# Designing a minibinder for ribonuclease P protein

The target is the ribonuclease P protein component from Buchnera aphidicola.

Target sequence: MNKNYFFSKKLRLLNYVDINKVYKNHSFFRIKAFQMIILSRLSYLEYPRLCINISKKYIKLSCDRNRIKRLVRESFRKLQYDLIKMDYIILFTSNISNISNIILNRNLGNLWNYYVFPNY

Starting binder: MTLEEFIEKYFNTLEKKAKRAREAYERIKSGEGDRKENLEELEFFATPLRIHSAYFAFRLKLAQ

In silico complex, binder last:
């Protein structure tokens, strides 16, 4: 049994209709912690999907936004078989660009851990 | 994984998380450790509970 841990294309939540469904029907599945918000919605898919929404309002430098996106994708791909199979959107509620990679990785792990549970 | 294995894993995981949360509550009662950290352990157990139960119910329906 060969599992890959790549952030493959199927894990990308890209369809605007599907993204809007998460925004519309998430209040029951929403978690806010570490200056981040996870919105989630039940899905019929056999794998989780991720959309990253970083506002220029909070994180103004594109290099910081790209750094944060990379860390989010890395944490998600490593947990892809442990996260319950939902559609996820991650949002940021403040400027976290000055937070180190070590602390941000730890906070992301703790945040994702709310959604780590047995899958079927 | 079989449906039976999934159900077993669900109960086992829930039991482990509940045990950890009860231990944090016992520390609050005895005044041991940091009260804020122990309350956060309870929140960490309780907050995702509705998410986990909804997912479990959803996947059970799909398996029928």
């Amino acid at each position: 049994m060969n599992k890959n841990y790549f952030f493959s294309k199927k894990l990308r939540l890209l369809n605007y209709v599907d993204i809007n469904k998460v925004y519309k029907n998430h209040s029951f599945f929403r978690i806010k912690a570490f200056q981040m918000i996870i919105l989630s919605r039940l899905s019929y898919l056999e794998y989780p999907r991720l959309c990253i929404n970083i506002s220029k309002k909070y994180i103004k430098l594109s290099c910081d936004r790209n750094r944060i996106k990379r860390l989010v994708r890395e944490s998600f791909r490593k947990l892809q078989y442990d996260l319950i199979k939902m559609d996820y959107i991650i949002l940021f509620t403040s400027n976290i660009s000055n937070i180190s990679n070590i602390i941000l990785n730890r906070n992301l792990g703790n945040l994702w851990n709310y959604y780590v549970f047995p899958n079927y | 994984m079989t449906l039976e294995e999934f159900i077993e894993k669900y109960f086992n995981t829930l039991e482990k998380k509940a045990k950890r949360a009860r231990e944090a509550y016992e520390r609050i009662k005895s005044g041991e450790g940091d009260r804020k950290e122990n309350l956060e352990e309870l929140e960490f157990f309780a907050t995702p509970l509705r998410i986990h139960s909804a997912y479990f119910a959803f996947r059970l329906k799909l398996a029928q």

Every structure and outcome here is a model's prediction of the interface, and none is a laboratory measurement.

## P to K at position 48

What happens when lysine replaces a proline in the binder's second helix? Predicted binding stays about the same. The proline rests against target Y114, whereas lysine hydrogen-bonds to the target backbone at N113. Binder K9 also gains contacts while M1 and L3 leave target Y120, so gains and losses may cancel. The starting design remains the current lead.

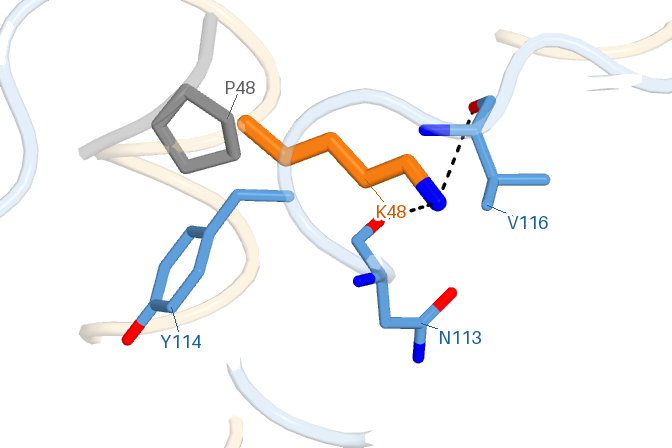
P to K at position 48 near target N113, Y114 and V116, with the old side chain gray, the new one orange and target residues blue. These views use one predicted model apiece and draw its polar contacts as dashes; the text counts only contacts that most of the models share.

## Y to W at position 55

Does a larger ring suit this second-helix site? The modelled interface deteriorates. Tyrosine touches target L42, I84 and K85 and hydrogen-bonds to N119. Tryptophan keeps only I84, suggesting that its shape fits poorly.

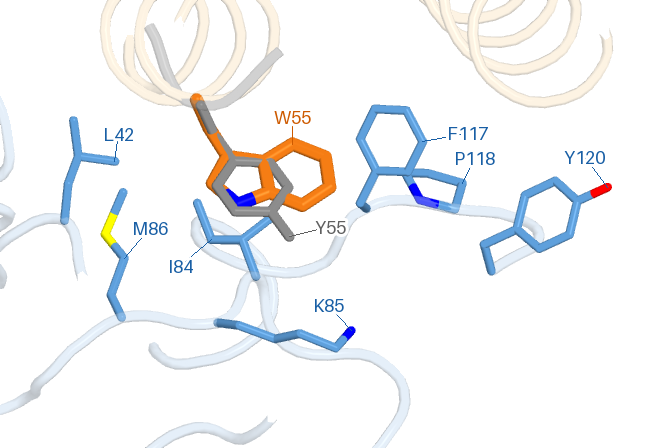
Y to W at position 55, near target L42, I84 and K85.

## F to A at position 44, L to E at position 62

What if the second helix trades two hydrophobic side chains for a small one and an acid? The variant is far less likely to bind, by the model. Binder F44 lies against target N113 and Y114, and binder L62 against target Y44. After the swaps the binder cannot be placed reliably, perhaps for lack of hydrophobic contact at either site.

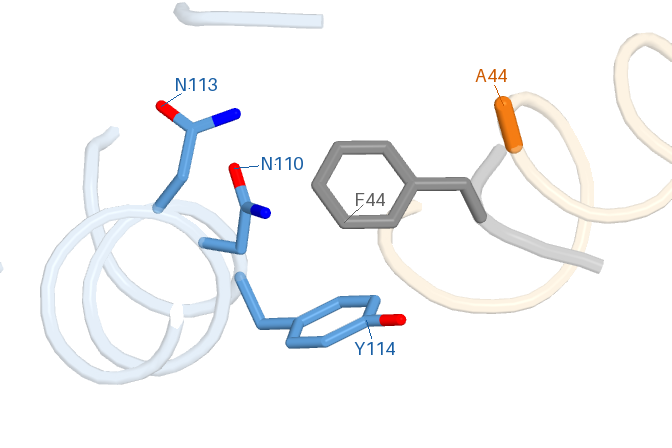
F to A at position 44, near target N110, N113 and Y114.

## L to D at position 3, T to Y at position 13, H to F at position 52

How do an acid and a ring in the first helix fare alongside phenylalanine in the second? Predicted binding is much weaker. In the current lead, position 3 meets target Y120, position 13 meets target F117 and P118, and binder H52 hydrogen-bonds to the target backbone at Y114. The variant's placement is too uncertain to show which change matters.

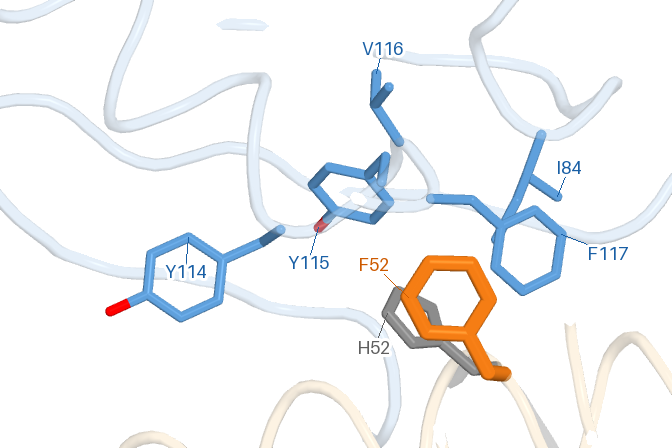
H to F at position 52, near target I84 and Y114 through F117.

## H to L at position 52, R to F at position 59

Can hydrophobic residues replace two polar ones in the second helix? The modelled interface deteriorates sharply, leaving no dependable arrangement. Leucine cannot reproduce the histidine's bond to target Y114, nor phenylalanine the arginine's salt bridge with target E46. Either loss could contribute.

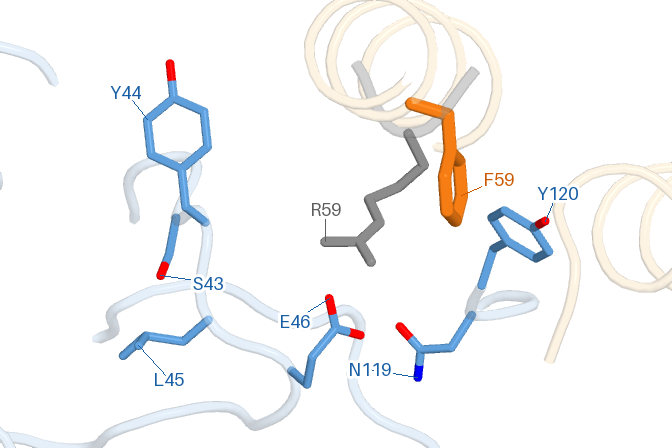
R to F at position 59, with the variant overlaid on the earlier pose, near target Y44, E46 and Y120.

## P to K at position 48, R to E at position 50, F to H at position 58

What if lysine returns with two more second-helix swaps? This variant is expected to be a far stronger binder and becomes the current lead. Binder K48 touches target Y114 and bonds to the backbone at N113 and V116, whose carbonyl oxygens suit its charged tip. Position 50 gives up backbone bonds to target F28 and R30 and rests on F29. At position 58, histidine loses target Y44, keeps L42 and adds a backbone bond to S43 that a phenyl ring cannot make.

Since lysine alone changes little, the gain seems to need at least one of its companions.

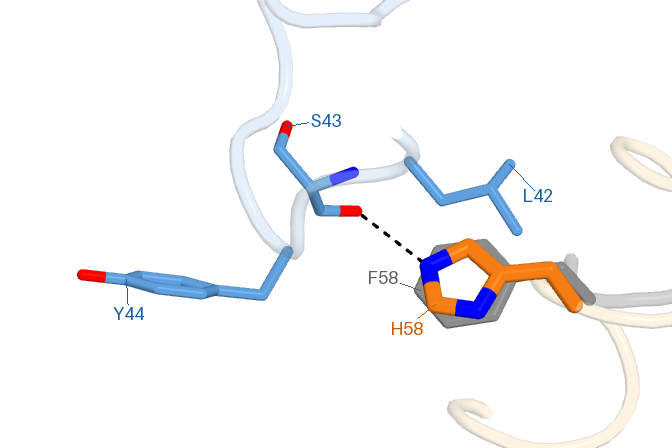
F to H at position 58, near target L42, S43 and Y44.

## K to R at position 48, A to G at position 54, Y to M at position 55

How does the second helix take arginine, glycine and methionine together? Predicted binding is far weaker. Arginine keeps the bond to target V116 but loses N113. Glycine only grazes target F29, where alanine sits snugly, and may loosen the helix. Methionine trades target L42 and K85 for F117 and Y120. These effects cannot be separated.

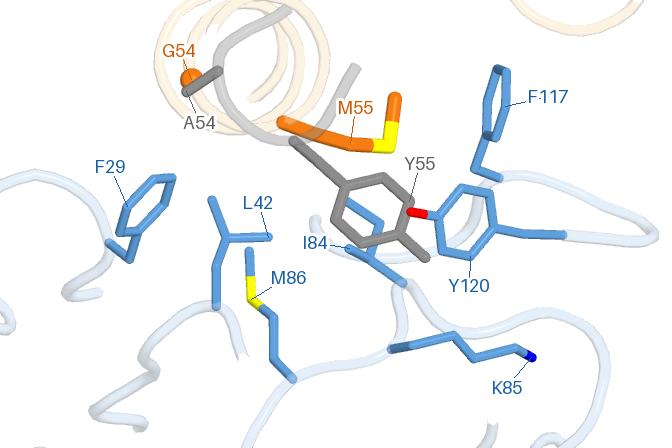
Y to M at position 55 and A to G at position 54, near target F29, L42, I84 and K85.

## Y to L at position 10, N to I at position 12

What do two branched hydrophobic residues do in the first helix? The modelled interface deteriorates greatly. Position 10 loses target F117, while position 12 has no lasting contact before or after. Binder K9 and T13 also lose contacts, suggesting that this helix holds the target's tail less well.

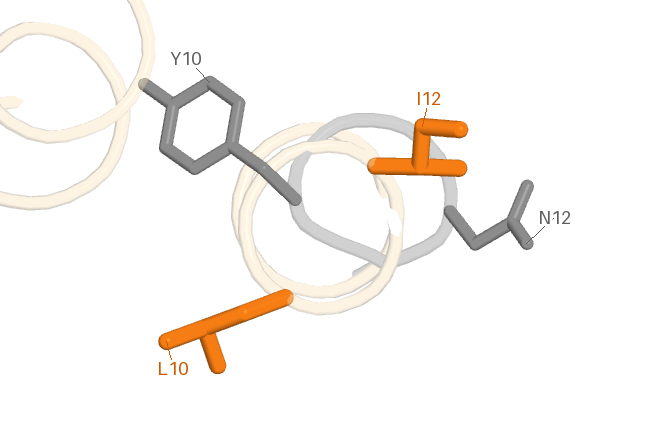
Y to L at position 10 and N to I at position 12, with the old binder overlaid on the new pose and no target residue near enough to draw.

## T to A at position 13

Does a smaller side chain suit this first-helix position? Predicted binding is stronger, and the swap joins the current lead. Threonine touches target F117, whereas alanine touches target Y120, and binder R59 loses a backbone bond to target L45. These contacts do not explain the gain, though alanine's preference for helices might.

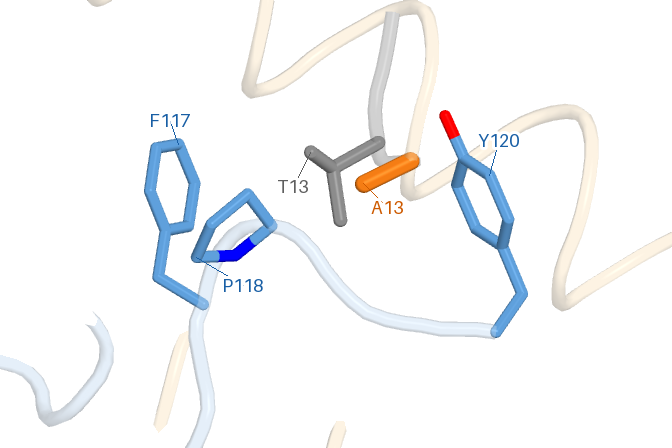
T to A at position 13, near target F117, P118 and Y120.

## Y to N at position 10, K to I at position 17

What if the first helix exchanges a ring for an amide and a charge for a hydrocarbon? The modelled interface improves, and both swaps carry forward. Asparagine still meets target F117. Isoleucine settles against the nonpolar ring of target P118, where lysine only brushes nearby N119 and Y120. Binder A13 and K16 also gain contacts, so the pair may seat the helix better.

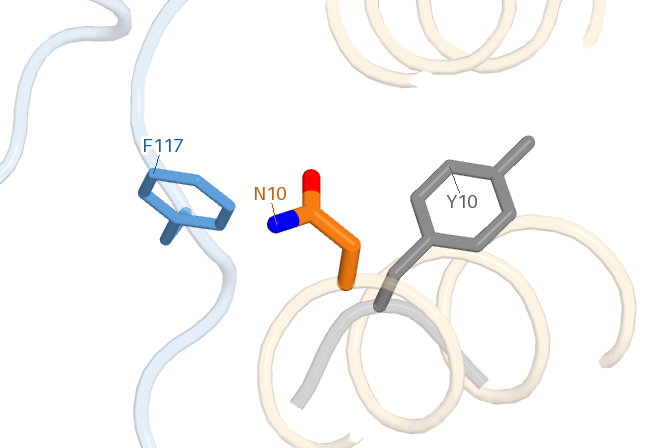
Y to N at position 10, beside target F117.

## N to D at position 12, A to I at position 46

Do an acid in the first helix and extra bulk in the second matter? Predicted binding is essentially unchanged, and the current lead stays. Binder N12 only skims target Y120, and neither A46 nor the replacements engage the target steadily, which probably explains the result.

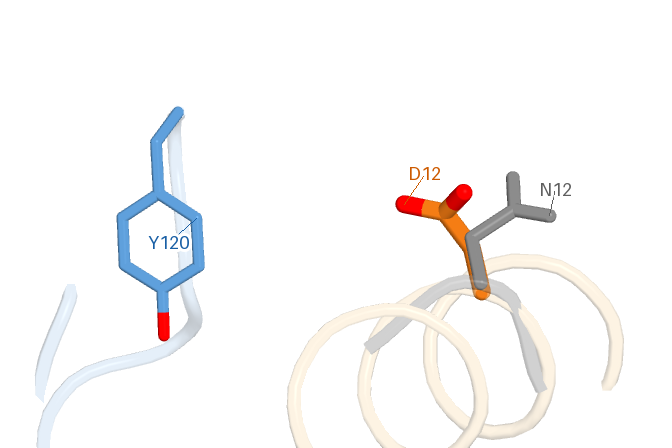
N to D at position 12, near target Y120.

## A to T at position 13, K to A at position 48

What follows from restoring threonine while shortening the lysine? The variant is expected to be a much weaker binder. Threonine keeps the contacts with target F117 and P118, but binder A48 loses the hydrogen bonds to target N113 and V116. That loss is a plausible cause, although threonine's earlier showing against alanine suggests it contributes too.

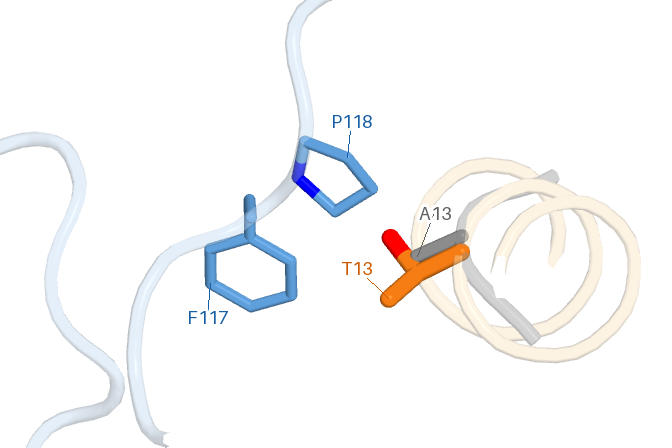
A to T at position 13, near target F117 and P118.

## N to D at position 10, H to Y at position 52

How does an acid in the first helix pair with tyrosine in the second? By the model, binding becomes far less likely. Aspartate nearly loses the asparagine's contact with target F117. Tyrosine meets target I84 and F117 but forfeits the histidine's bond to Y114, and binder K48 and R59 lose some hydrogen bonding. Either swap could be responsible.

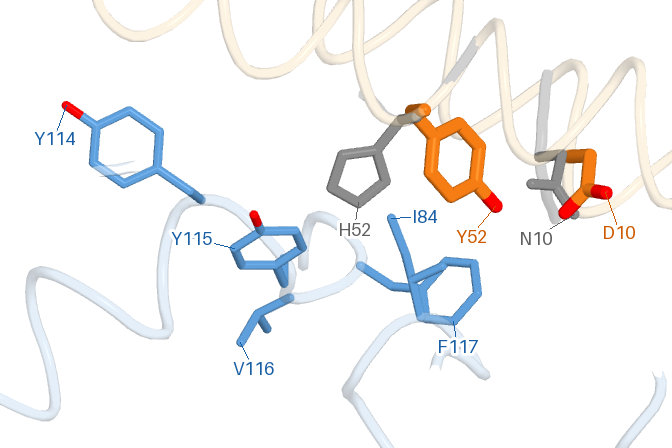
H to Y at position 52 and N to D at position 10, near target I84, Y114 and F117.

## N to D at position 12

What does this first-helix aspartate do alone? The modelled interface is about as good as before, and the swap is not kept. Only a faint contact with target Y120 disappears, consistent with a peripheral position.

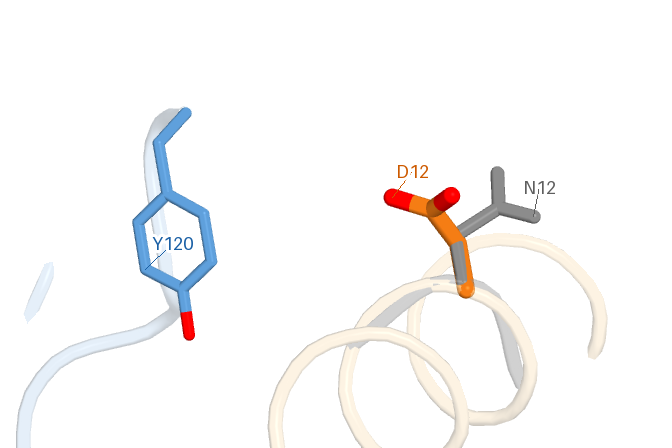
N to D at position 12, beside target Y120.

## K to Y at position 16, K to Y at position 48, R to V at position 59

Can uncharged residues replace three positive ones across both helices? Predicted binding is weaker. Position 16 keeps target P118 and Y120. Binder Y48 bonds to the target backbone at V116 and reaches P118, but loses N113 and Y114. Valine gives up the arginine's bonds to target S43 and L45 and its salt bridge with E46. The lost polar contacts probably outweigh the gains.

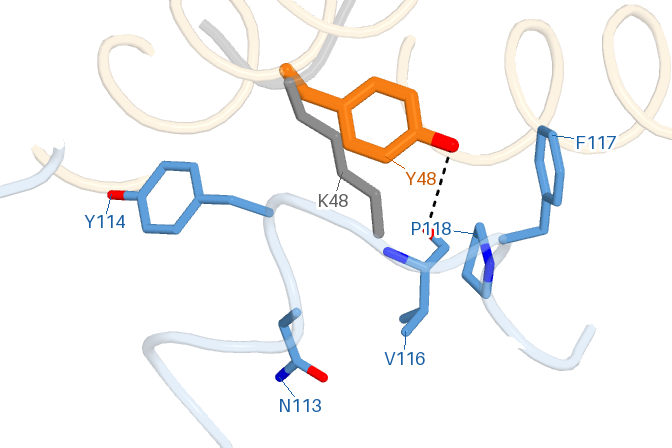
K to Y at position 48, near target N113, V116 and P118.

## H to F at position 52

How does this second-helix phenylalanine fare by itself? Predicted binding holds roughly level, so the current lead keeps histidine. The backbone bond to target Y114 disappears, but the new ring nestles among target I84, Y115, V116 and F117, which may compensate.

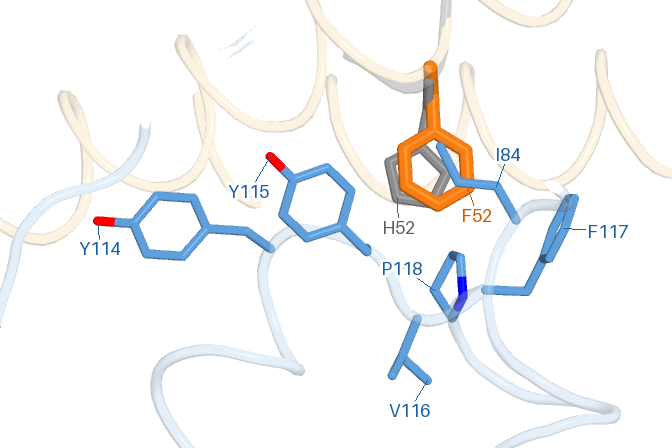
H to F at position 52, near target I84, Y114, Y115, V116 and F117.

## I to V at position 17, F to I at position 44, K to F at position 48

What if a hydrophobic residue shrinks in each helix and the lysine becomes a ring? The modelled interface deteriorates severely. Valine keeps target P118, while position 44 keeps target Y114 but loses N113. Binder F48 reaches target P118 without any of lysine's hydrogen bonds, and binder R59 loses its salt bridge. The missing polar contacts are again suspects, though no swap is isolated.

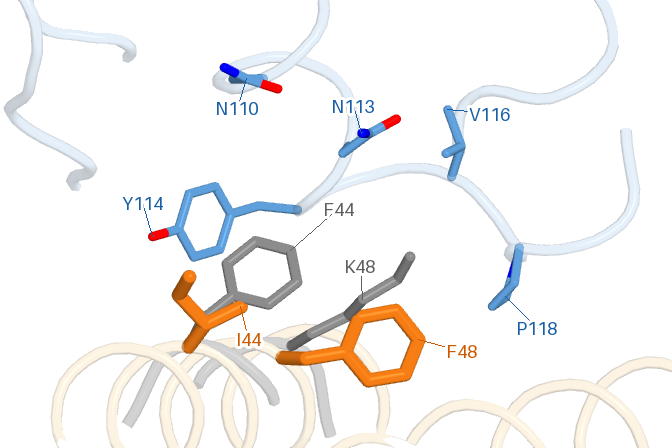
K to F at position 48 and F to I at position 44, near target N113, Y114 and P118.

## N to Y at position 12, K to M at position 16, Y to Q at position 55

What happens when the first helix gains tyrosine and methionine while the second loses a tyrosine? The model finds binding about equally likely, and the current lead stands. Binder Y12 takes up target P118 and Y120 as position 16 largely releases them. Glutamine keeps target I84 but loses L42 and K85. The new ring may offset these losses.

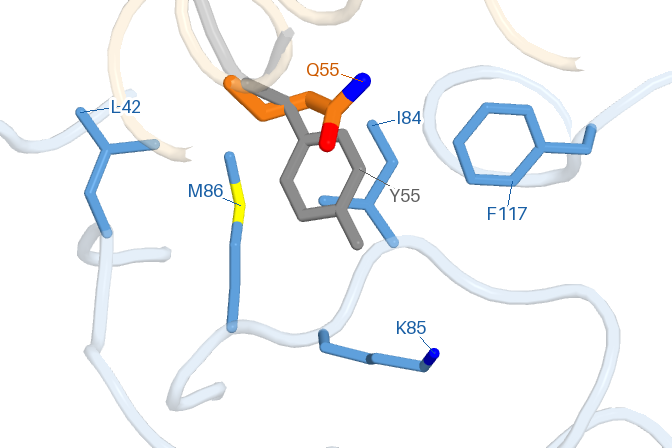
Y to Q at position 55, near target L42, I84 and K85.

## A to F at position 13, I to A at position 51, Y to R at position 55

How does more bulk in the first helix combine with alanine and arginine in the second? Predicted binding is much weaker, and the model cannot settle on a placement. In the current lead, position 13 meets target F117 and P118, position 51 meets target F29, Y114 and Y115, and position 55 meets target L42, I84 and K85. Crowding, lost hydrophobic contact and repulsion from target K85 are all possible causes.

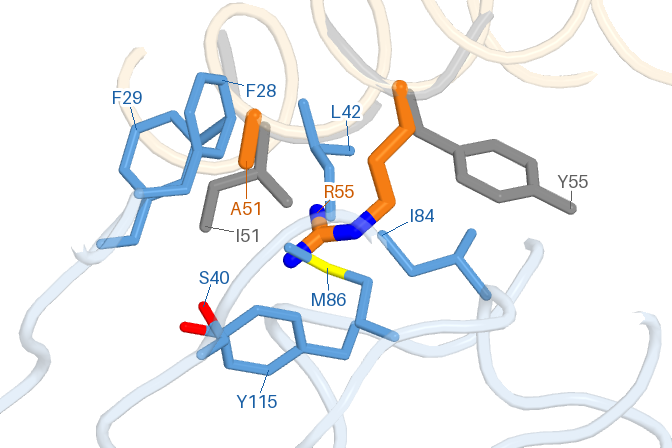
Y to R at position 55 and I to A at position 51, with the variant overlaid on the earlier pose, near target F29, L42, I84 and Y115.

## What this target wants from a binder

The best design combines Y to N at position 10, T to A at position 13, K to I at position 17, P to K at position 48, R to E at position 50 and F to H at position 58. Its interface is confidently modelled, and it is expected to bind far more strongly than the start.

Final binder: MTLEEFIEKNFNALEKIAKRAREAYERIKSGEGDRKENLEELEFFATKLEIHSAYFAHRLKLAQ

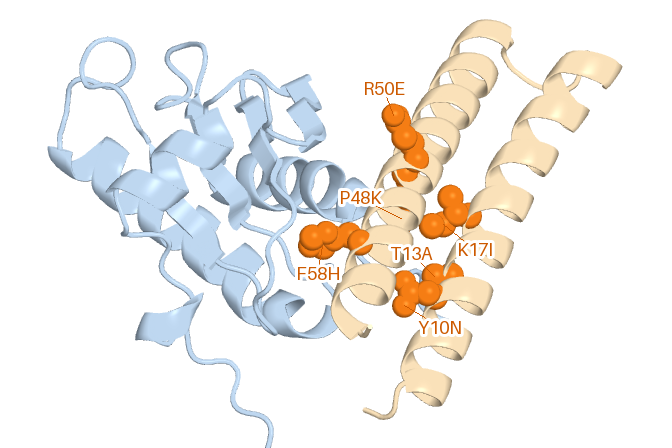
The final complex, with the target pale blue, the binder pale orange and side chains that differ from the start as orange spheres.

The predictions favor a second helix that combines hydrophobic contact with hydrogen bonds to the target backbone. Binder F44, I51 and A54 cover the aromatic surface around target F29, Y114 and Y115, while binder Y55 and L62 extend the contact to target L42, I84 and Y44. Donors suit positions 48, 58 and 59: lysine for target N113 and V116, histidine for target S43, and arginine for target S43, L45 and the acidic E46. Binder E50 rests on target F29, though its own contribution is untested.

Along the first helix, the predictions favor a small alanine at position 13, with asparagine at 10 and hydrophobic isoleucine at 17, facing target F117 and P118. Position 12 tolerates aspartate, and position 52 accepts histidine or phenylalanine.

The model disfavors tryptophan at position 55. It also disfavors combinations that remove binder K48 or R59, shrink F44 or I51, or pull position 10 away from target F117, although those warnings rest on swaps made together.